User: What surface does this 94-residue minibinder cover on its target, a bacterial UDP-glucose 4-epimerase?

Target sequence: MDKKRLSATVAAKKVIEQLRCAHGELIFHQSGGCCDGSMPMCFKKDDFIIGSRDVCLGEVHGCKFFMAPDQYSYYENMTICLDIVEGRGSSFSLEIPLGVRFMAVSSVTN

Starting binder: SYNMRKRKTKRWFRKAKEKLQMFLDEYNGAETREDYEDALRMSKQLINQQQRLLAAIDKMDPNDGEIQKIKAEVQAMLKRTQSIKRKIERILAQ

Co-folded model of the target and the binder:
Amino acid sequence: MDKKRLSATVAAKKVIEQLRCAHGELIFHQSGGCCDGSMPMCFKKDDFIIGSRDVCLGEVHGCKFFMAPDQYSYYENMTICLDIVEGRGSSFSLEIPLGVRFMAVSSVTN
Amino acid sequence: SYNMRKRKTKRWFRKAKEKLQMFLDEYNGAETREDYEDALRMSKQLINQQQRLLAAIDKMDPNDGEIQKIKAEVQAMLKRTQSIKRKIERILAQ
Repeated sequence: MDKKRLSATVAAKKVIEQLRCAHGELIFHQSGGCCDGSMPMCFKKDDFIIGSRDVCLGEVHGCKFFMAPDQYSYYENMTICLDIVEGRGSSFSLEIPLGVRFMAVSSVTN
Repeated sequence: SYNMRKRKTKRWFRKAKEKLQMFLDEYNGAETREDYEDALRMSKQLINQQQRLLAAIDKMDPNDGEIQKIKAEVQAMLKRTQSIKRKIERILAQ
């Protein structure tokens, strides 16, 4: 496990700071399969139920980042960089009302 | 403590009701294919969260009548969300 396992772009960090200011302590959780539920979601710490089998990958910009176990097995040998993109869509993720969406950019660890 | 876990469970239940209403509003207002694709994504996220809540409830006292009422309500929400998800899937299969 590399100390740079999780990172965030400057743009993503700015959104995290805005959300932390508005909502307090935040977490990220990535669940679902490779297609439909595989995007990271941002919640207030106490508003999402972390299951006993979820894996904590560490922290990104002061927020714990969790994965469902089936997601973790896919990303076990990868680094993840959180980015932010403009986008429409409905989601329970806290950034959505801002007109943006978090995304995870992964790459293989050497 | 049990009392702290029960308060947290009740808070998650209130949040689950709010999230269901948000989803219903999205589904009922959907007009375009993109709207239904968004609603489908929301339905999957909501089902996951409802299932996590049911798992948390299963760790509570089965003789706690208030918790068992909450369980029944969450099960009904899950069944309703799954039914609507199937409707969305049929719409998108066109």

Expert: Its first two helices cover a patch made largely of loops. The target offers hydrophobic side chains at M41, F48, I49 and F92, acidic ones at D46, D47 and D54, and a polar stretch from R88 to S91. All the structures here, and all verdicts on whether binding rises, falls or holds, come from computation rather than measurement. Each design is compared with the reference, the best so far, which at first is the starting binder.

User: Binder W12 hydrogen-bonds to the backbone of target D46 and rests against target I49. Does W12→Y favour or disfavour complex formation?

Expert: Neither, by prediction, so the reference stands. The tyrosine loses the hydrogen bond but lies against target D46, D47 and I49, suggesting that another aromatic ring can cover this spot.

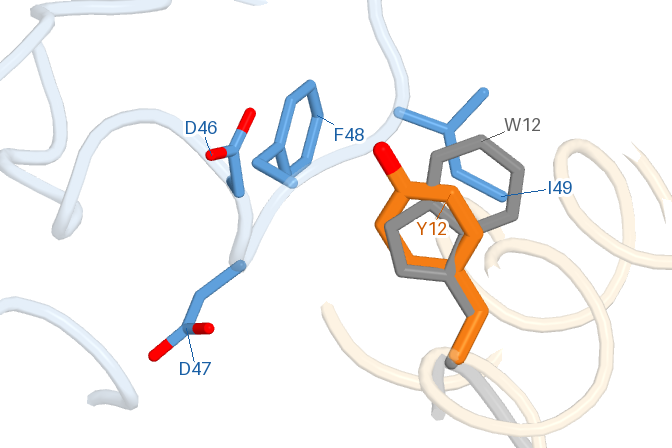
W12→Y near target D46, D47 and I49, with the old side chain gray, the new one orange and target residues blue. In every panel, a dashed line is a polar contact in that particular model; the discussion ignores those that don't recur across predictions.

User: Binder Q49 sits against target F48. What happens to binding in the Q49→L variant?

Expert: It is predicted to stay put. Leucine meets the same ring, and making that contact more hydrophobic brings no evident gain. Q49 stays.

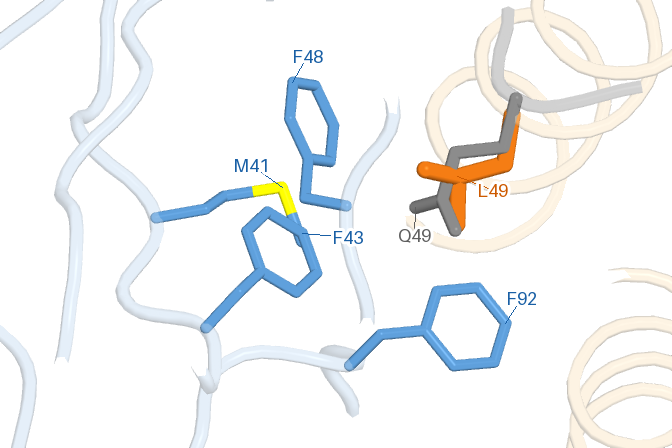
Q49→L with target M41, F43, F48 and F92.

User: Binder K44 only grazes target D36. Does K44→R make a better binder?

Expert: No, it is predicted to be no different, and is not kept. Arginine forms a salt bridge with target D36, while binder E26 loses its packing against target S90. An ion pair at the edge of an interface may be worth little, since water competes for both charges.

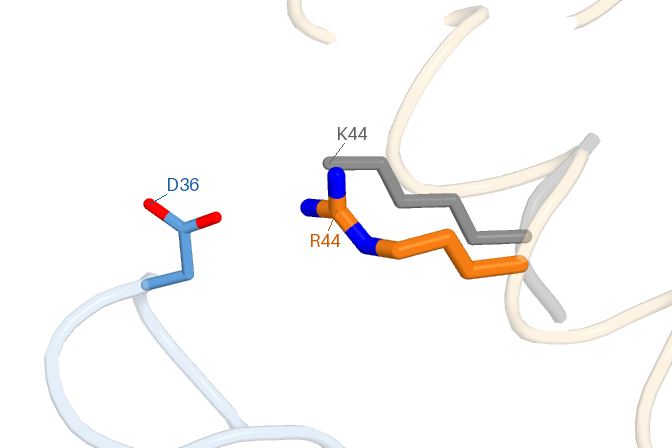
K44→R beside target D36.

User: Binder R52 hydrogen-bonds to target H29 and the I49 backbone, leans on target F48 and I49, and pairs with target D54. Does R52→P push affinity up or down?

Expert: Far down, in the prediction. No reliable bound arrangement emerges, so there are no new contacts to describe. Proline lacks the amide hydrogen that a helix needs, and it probably distorts the second helix where it meets the target.

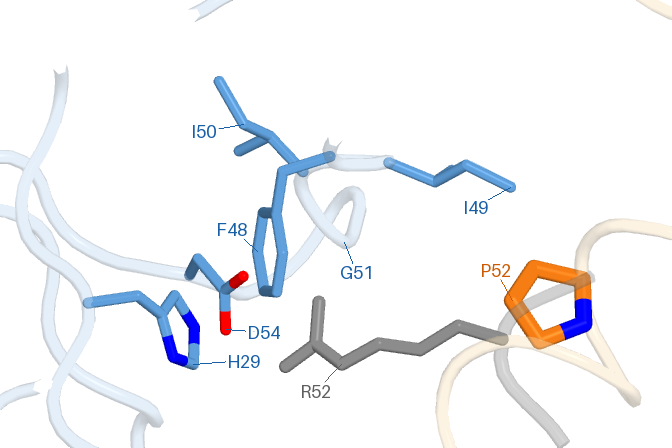
R52→P with target H29, F48, I49 and D54.

User: Binder K8 just brushes target D46. What happens to binding when the binder carries K8→L?

Expert: Predicted binding stays level, and K8 remains. Leucine makes equally little contact, so the position seems too peripheral to matter much.

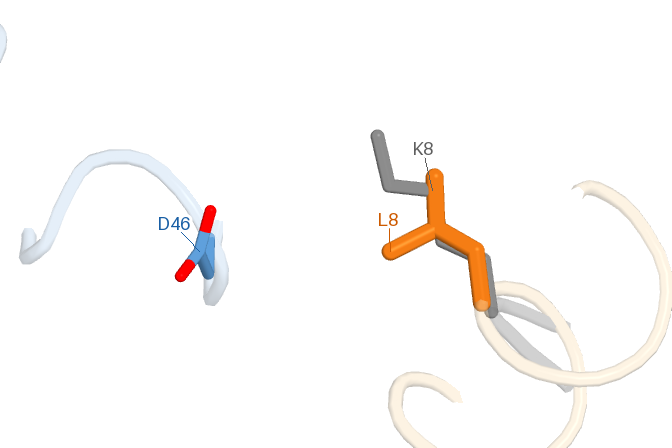
K8→L near target D46.

User: Binder E26 lies against target S90 and hydrogen-bonds to it. Is complex formation favoured or disfavoured by E26→G?

Expert: Strongly disfavoured, according to the prediction. The binder settles in a different pose, with the glycine backbone hydrogen-bonded to target S91. Losing the side chain probably removes an anchor on this loop, and glycine may also loosen the helix.

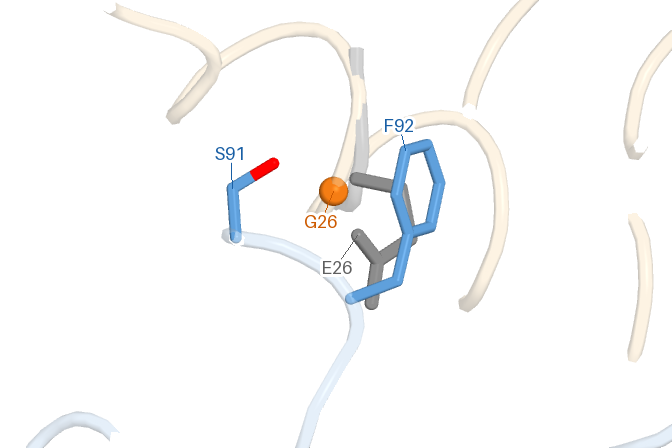
E26→G with target S91 and F92, the old binder laid onto the new pose.

User: Binder Q45 touches target M41 and F92 and hydrogen-bonds to target S91 and the F92 backbone. How does binding respond in the Q45→E variant?

Expert: It is predicted to go up, and this design becomes the reference. Glutamate gives up those hydrogen bonds and sits against target F43 and F92. Binder M42 now reaches target S91, and binder Q49 gains packing and a backbone hydrogen bond with target I49. Meanwhile binder D35 loses its salt bridge to target R88, and binder R52 leaves target H29 and F48. The gain may come from this overall resettling, as the glutamate's own contacts do not explain it.

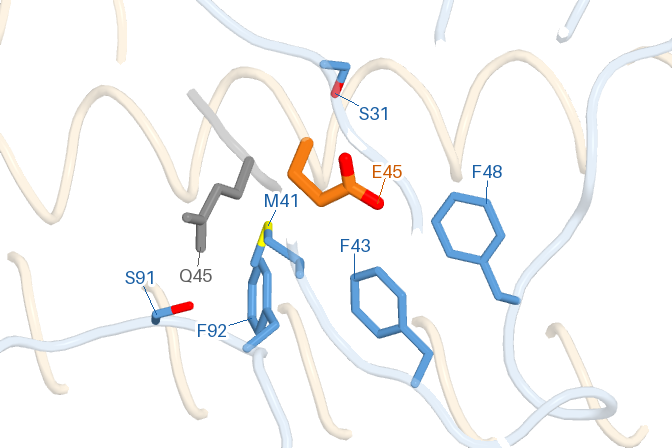
Q45→E among target M41, F43, S91 and F92.

User: Binder Q49 now touches target F48 and I49 and bonds to the I49 backbone. Does Q49→R improve the binder?

Expert: No, it is predicted to be much worse. Arginine trades those contacts for a hydrogen bond to the backbone of target D47. Binder E45 gains hydrogen bonds to target S91 and the F92 backbone, but binder M42 slips off target S91 and binder R52 off target G51. A charged group probably suits this hydrophobic spot poorly.

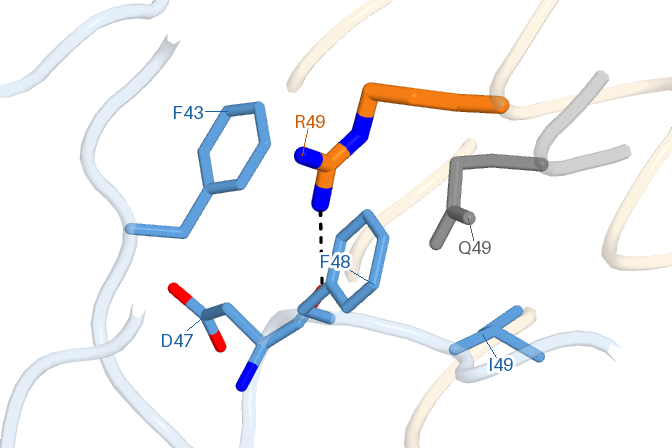
Q49→R with target F43, D47, F48 and I49.

User: Starting from the same glutamine and its contacts with target F48 and I49, which way does Q49→Y move affinity?

Expert: Neither way, the prediction suggests, so Q49 stays. Like arginine, tyrosine bonds to the target D47 backbone and costs binder M42 and R52 the same contacts. However, it stays against target I49, and binder R11, W12 and R41 pick up contacts. Glutamine, leucine and tyrosine all touch target F48 or I49, which may be what this position requires.

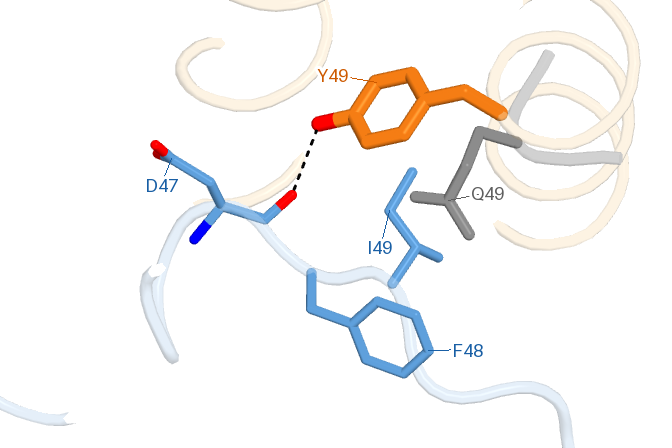
Q49→Y beside target D47, F48 and I49.

User: Binder E45 rests on target F43 and F92. What does E45→K do to binding of the target?

Expert: Predicted binding deteriorates sharply, and no dependable pose is found. Lysine reverses the charge and lengthens the side chain, but without a pose the cause is unclear. The result holds for this reference and need not be a general rule.

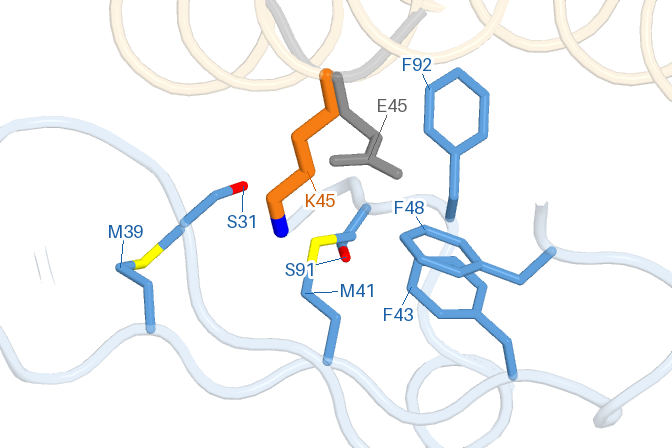
E45→K near target M41, F43 and F92, the variant laid onto the earlier design's pose.

User: Binder K19 lies against target F92. Does K19→P favour or disfavour the complex?

Expert: The prediction heavily disfavours it. Proline still touches target F92, but binder Q49 loses its hold on target I49 and binder R52 leaves target G51. New contacts from binder R11 to target D46, and from R52 to target H29 and F48, do not compensate. Strain from a proline within the first helix is the likely cause.

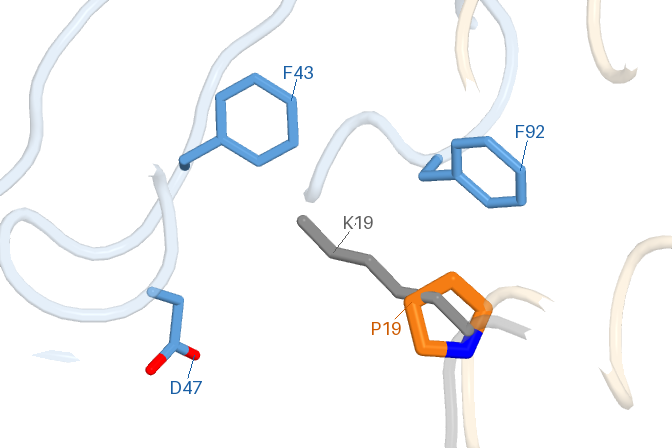
K19→P with target F43, D47 and F92.

User: Binder L46 also contacts target F92. What happens to binding in the L46→N variant?

Expert: It is expected to fall a long way, with no trustworthy pose remaining. Asparagine is similar in size but polar and less suited to a helix, so the result suggests that target F92 needs a hydrophobic partner here.

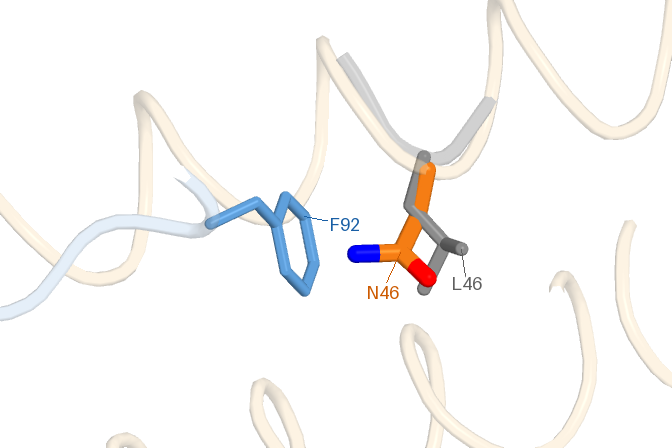
L46→N beside target F92, the variant laid onto the earlier design's pose.

User: Binder M42 spreads across target S90, S91 and F92. Is the binder better with M42→G?

Expert: No, far worse by prediction. Glycine hardly reaches target S91 and F92. Binder K19 gains a hydrogen bond to the target D47 backbone and binder E26 one to target S91, but these apparently cannot replace methionine's bulk against the loop. The helix may also be less stable.

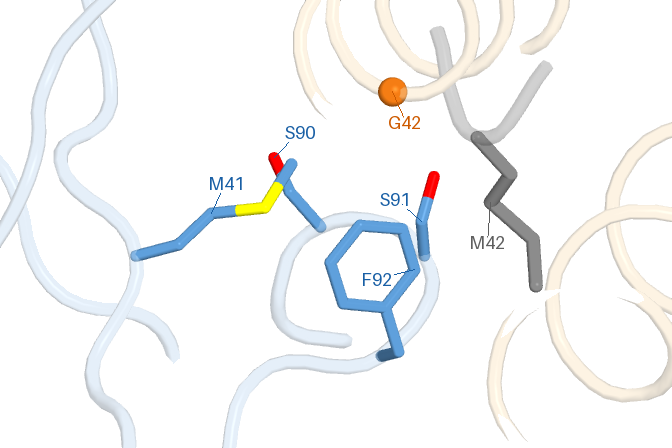
M42→G with target M41, S90, S91 and F92.

User: Binder E26 still has its packing and hydrogen bond with target S90. Does E26→D raise or lower affinity?

Expert: It lowers predicted affinity. Aspartate keeps the charge and the hydrogen bond but, being one methylene shorter, loses the packing. Together with the glycine design, this suggests that reach matters here, and perhaps glutamate's stronger preference for helices too.

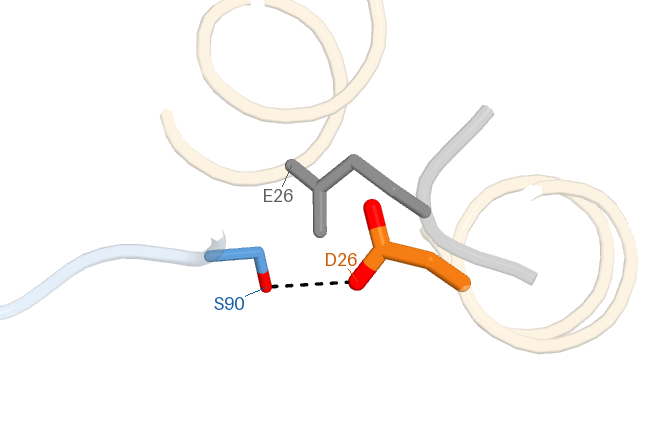
E26→D beside target S90.

User: Back at binder K19, whose contact is with target F92, what happens to binding with K19→W?

Expert: Predicted binding improves, making this design, which also carries E45, the new reference. Tryptophan lies against target F43, F48 and F92. Binder F23 also reaches target F92, binder W12 meets target D47, and binder R11 bonds to the target D46 backbone. The broad indole ring probably buries an aromatic cluster that lysine only partly covered.

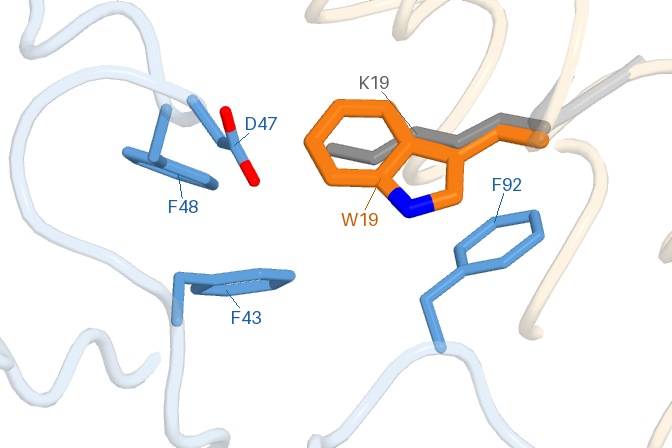
K19→W among target F43, D47, F48 and F92.

User: In this reference, binder R52 touches target I49 and G51, bonds to the I49 backbone and forms a salt bridge with target D54. Is complex formation favoured or disfavoured by R52→E?

Expert: Neither; it is predicted to be unaffected, and R52 stays. Glutamate keeps only the packing against target I49. The salt bridge therefore seems dispensable here, which supports blaming the earlier proline result on the helix backbone.

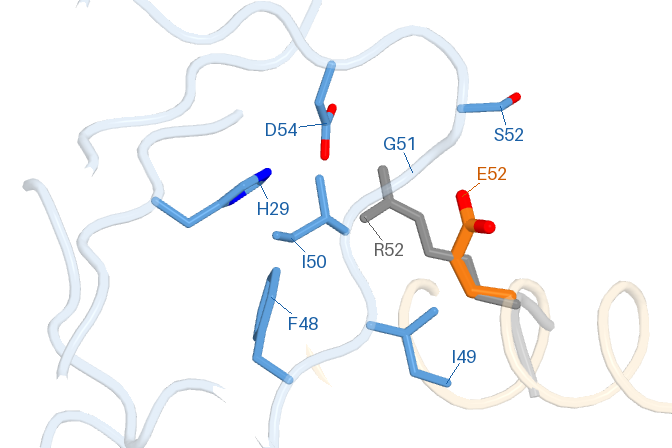
R52→E with target I49, G51 and D54.

User: With W19 present, binder E45 hydrogen-bonds to target S31 and touches target M41 and F92. How does binding fare in the E45→K variant in this setting?

Expert: It is predicted to hold steady, so E45 remains. Lysine hydrogen-bonds to target H29 and S31 and runs along target M41, F43, F48 and F92. The same substitution was very damaging before, and the two references differ only at binder position 19. Tryptophan may secure the pose well enough to accommodate either charge.

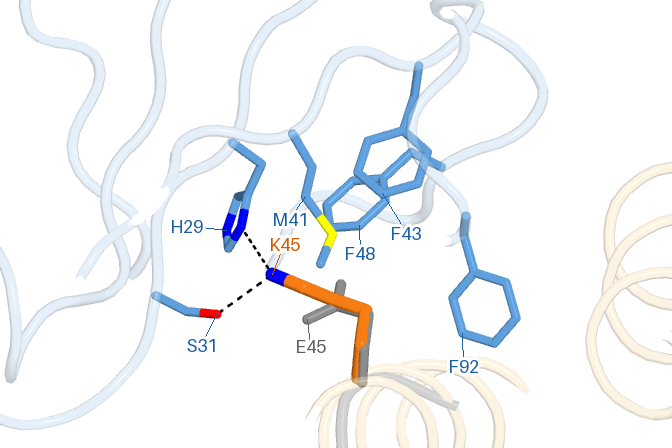
E45→K among target H29, S31, M41, F43, F48 and F92.

User: Given binder R52's contacts with target I49, G51 and D54, does R52→K make a better binder?

Expert: No, the prediction puts it about level, and it is not adopted. Lysine keeps the packing and the salt bridge but loses the backbone hydrogen bond, which apparently contributes little.

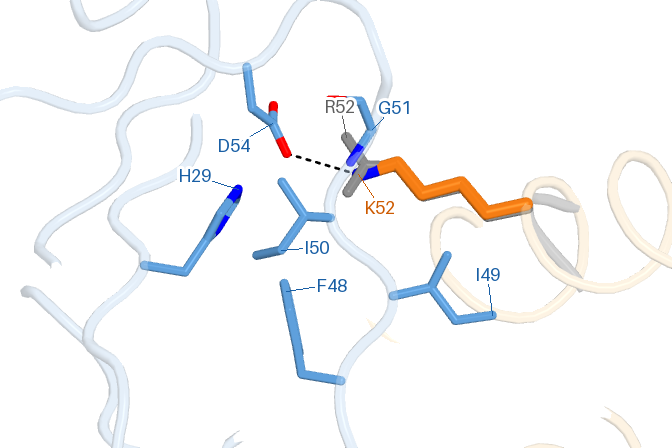
R52→K with target I49, G51 and D54.

User: And for binder E45, which contacts target S31, M41 and F92, does E45→N push affinity up or down?

Expert: In neither direction, as modelled, so the reference is unchanged. Asparagine retains only the contact with target F92. With W19 in place, this position seems to tolerate acidic, basic and neutral polar side chains.

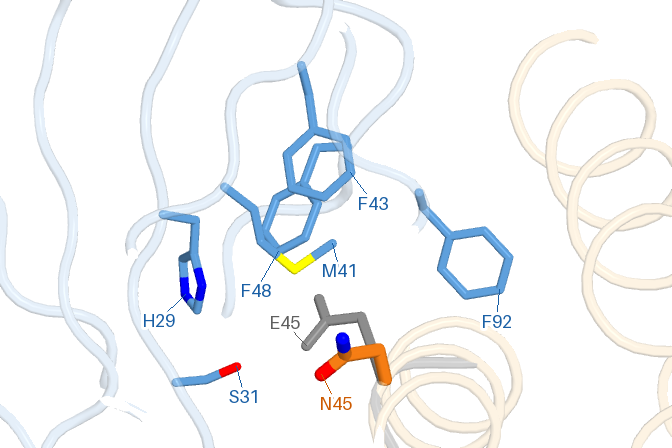
E45→N with target S31, M41 and F92.

User: Which design is best overall?

Expert: The one carrying Q45→E + K19→W. It is predicted to bind far better than the starting binder, and its modelled interface is a confident one.

Final binder: SYNMRKRKTKRWFRKAKEWLQMFLDEYNGAETREDYEDALRMSKELINQQQRLLAAIDKMDPNDGEIQKIKAEVQAMLKRTQSIKRKIERILAQ

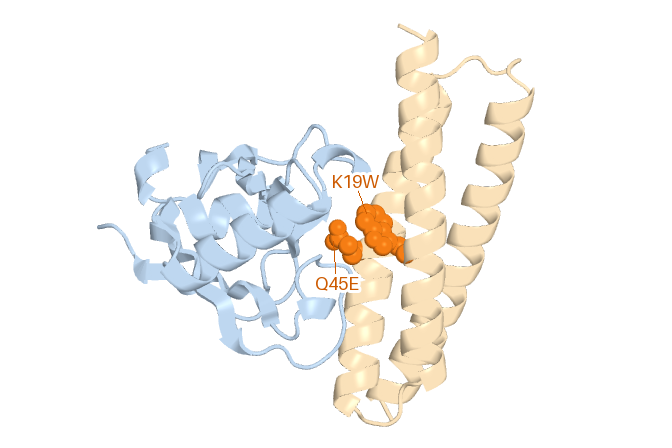
The whole final complex, with the target pale blue, the binder pale orange and the side chains that differ from the start as orange spheres.

User: What does this target want from a binder?

Expert: The predictions favour hydrophobic cover for target F92 and its neighbours F43 and F48. That means a large aromatic ring at binder position 19 and substantial nonpolar side chains at 42 and 46, with binder M22 and F23 also surrounding target F92. At binder position 26 they favour glutamate, long enough both to bond to target S90 and to lie against it.

Binder position 49 does best with an uncharged side chain that touches target F48 or I49. At binder position 45, glutamate improves on glutamine, though lysine and asparagine do about as well as glutamate once W19 is present. Binder positions 8, 12, 44 and 52 accept some variation, and adding or removing a peripheral salt bridge changes little.

The predictions argue against proline in the contacting helices, trimming binder E26 or M42, a polar replacement for binder L46, and arginine at binder position 49.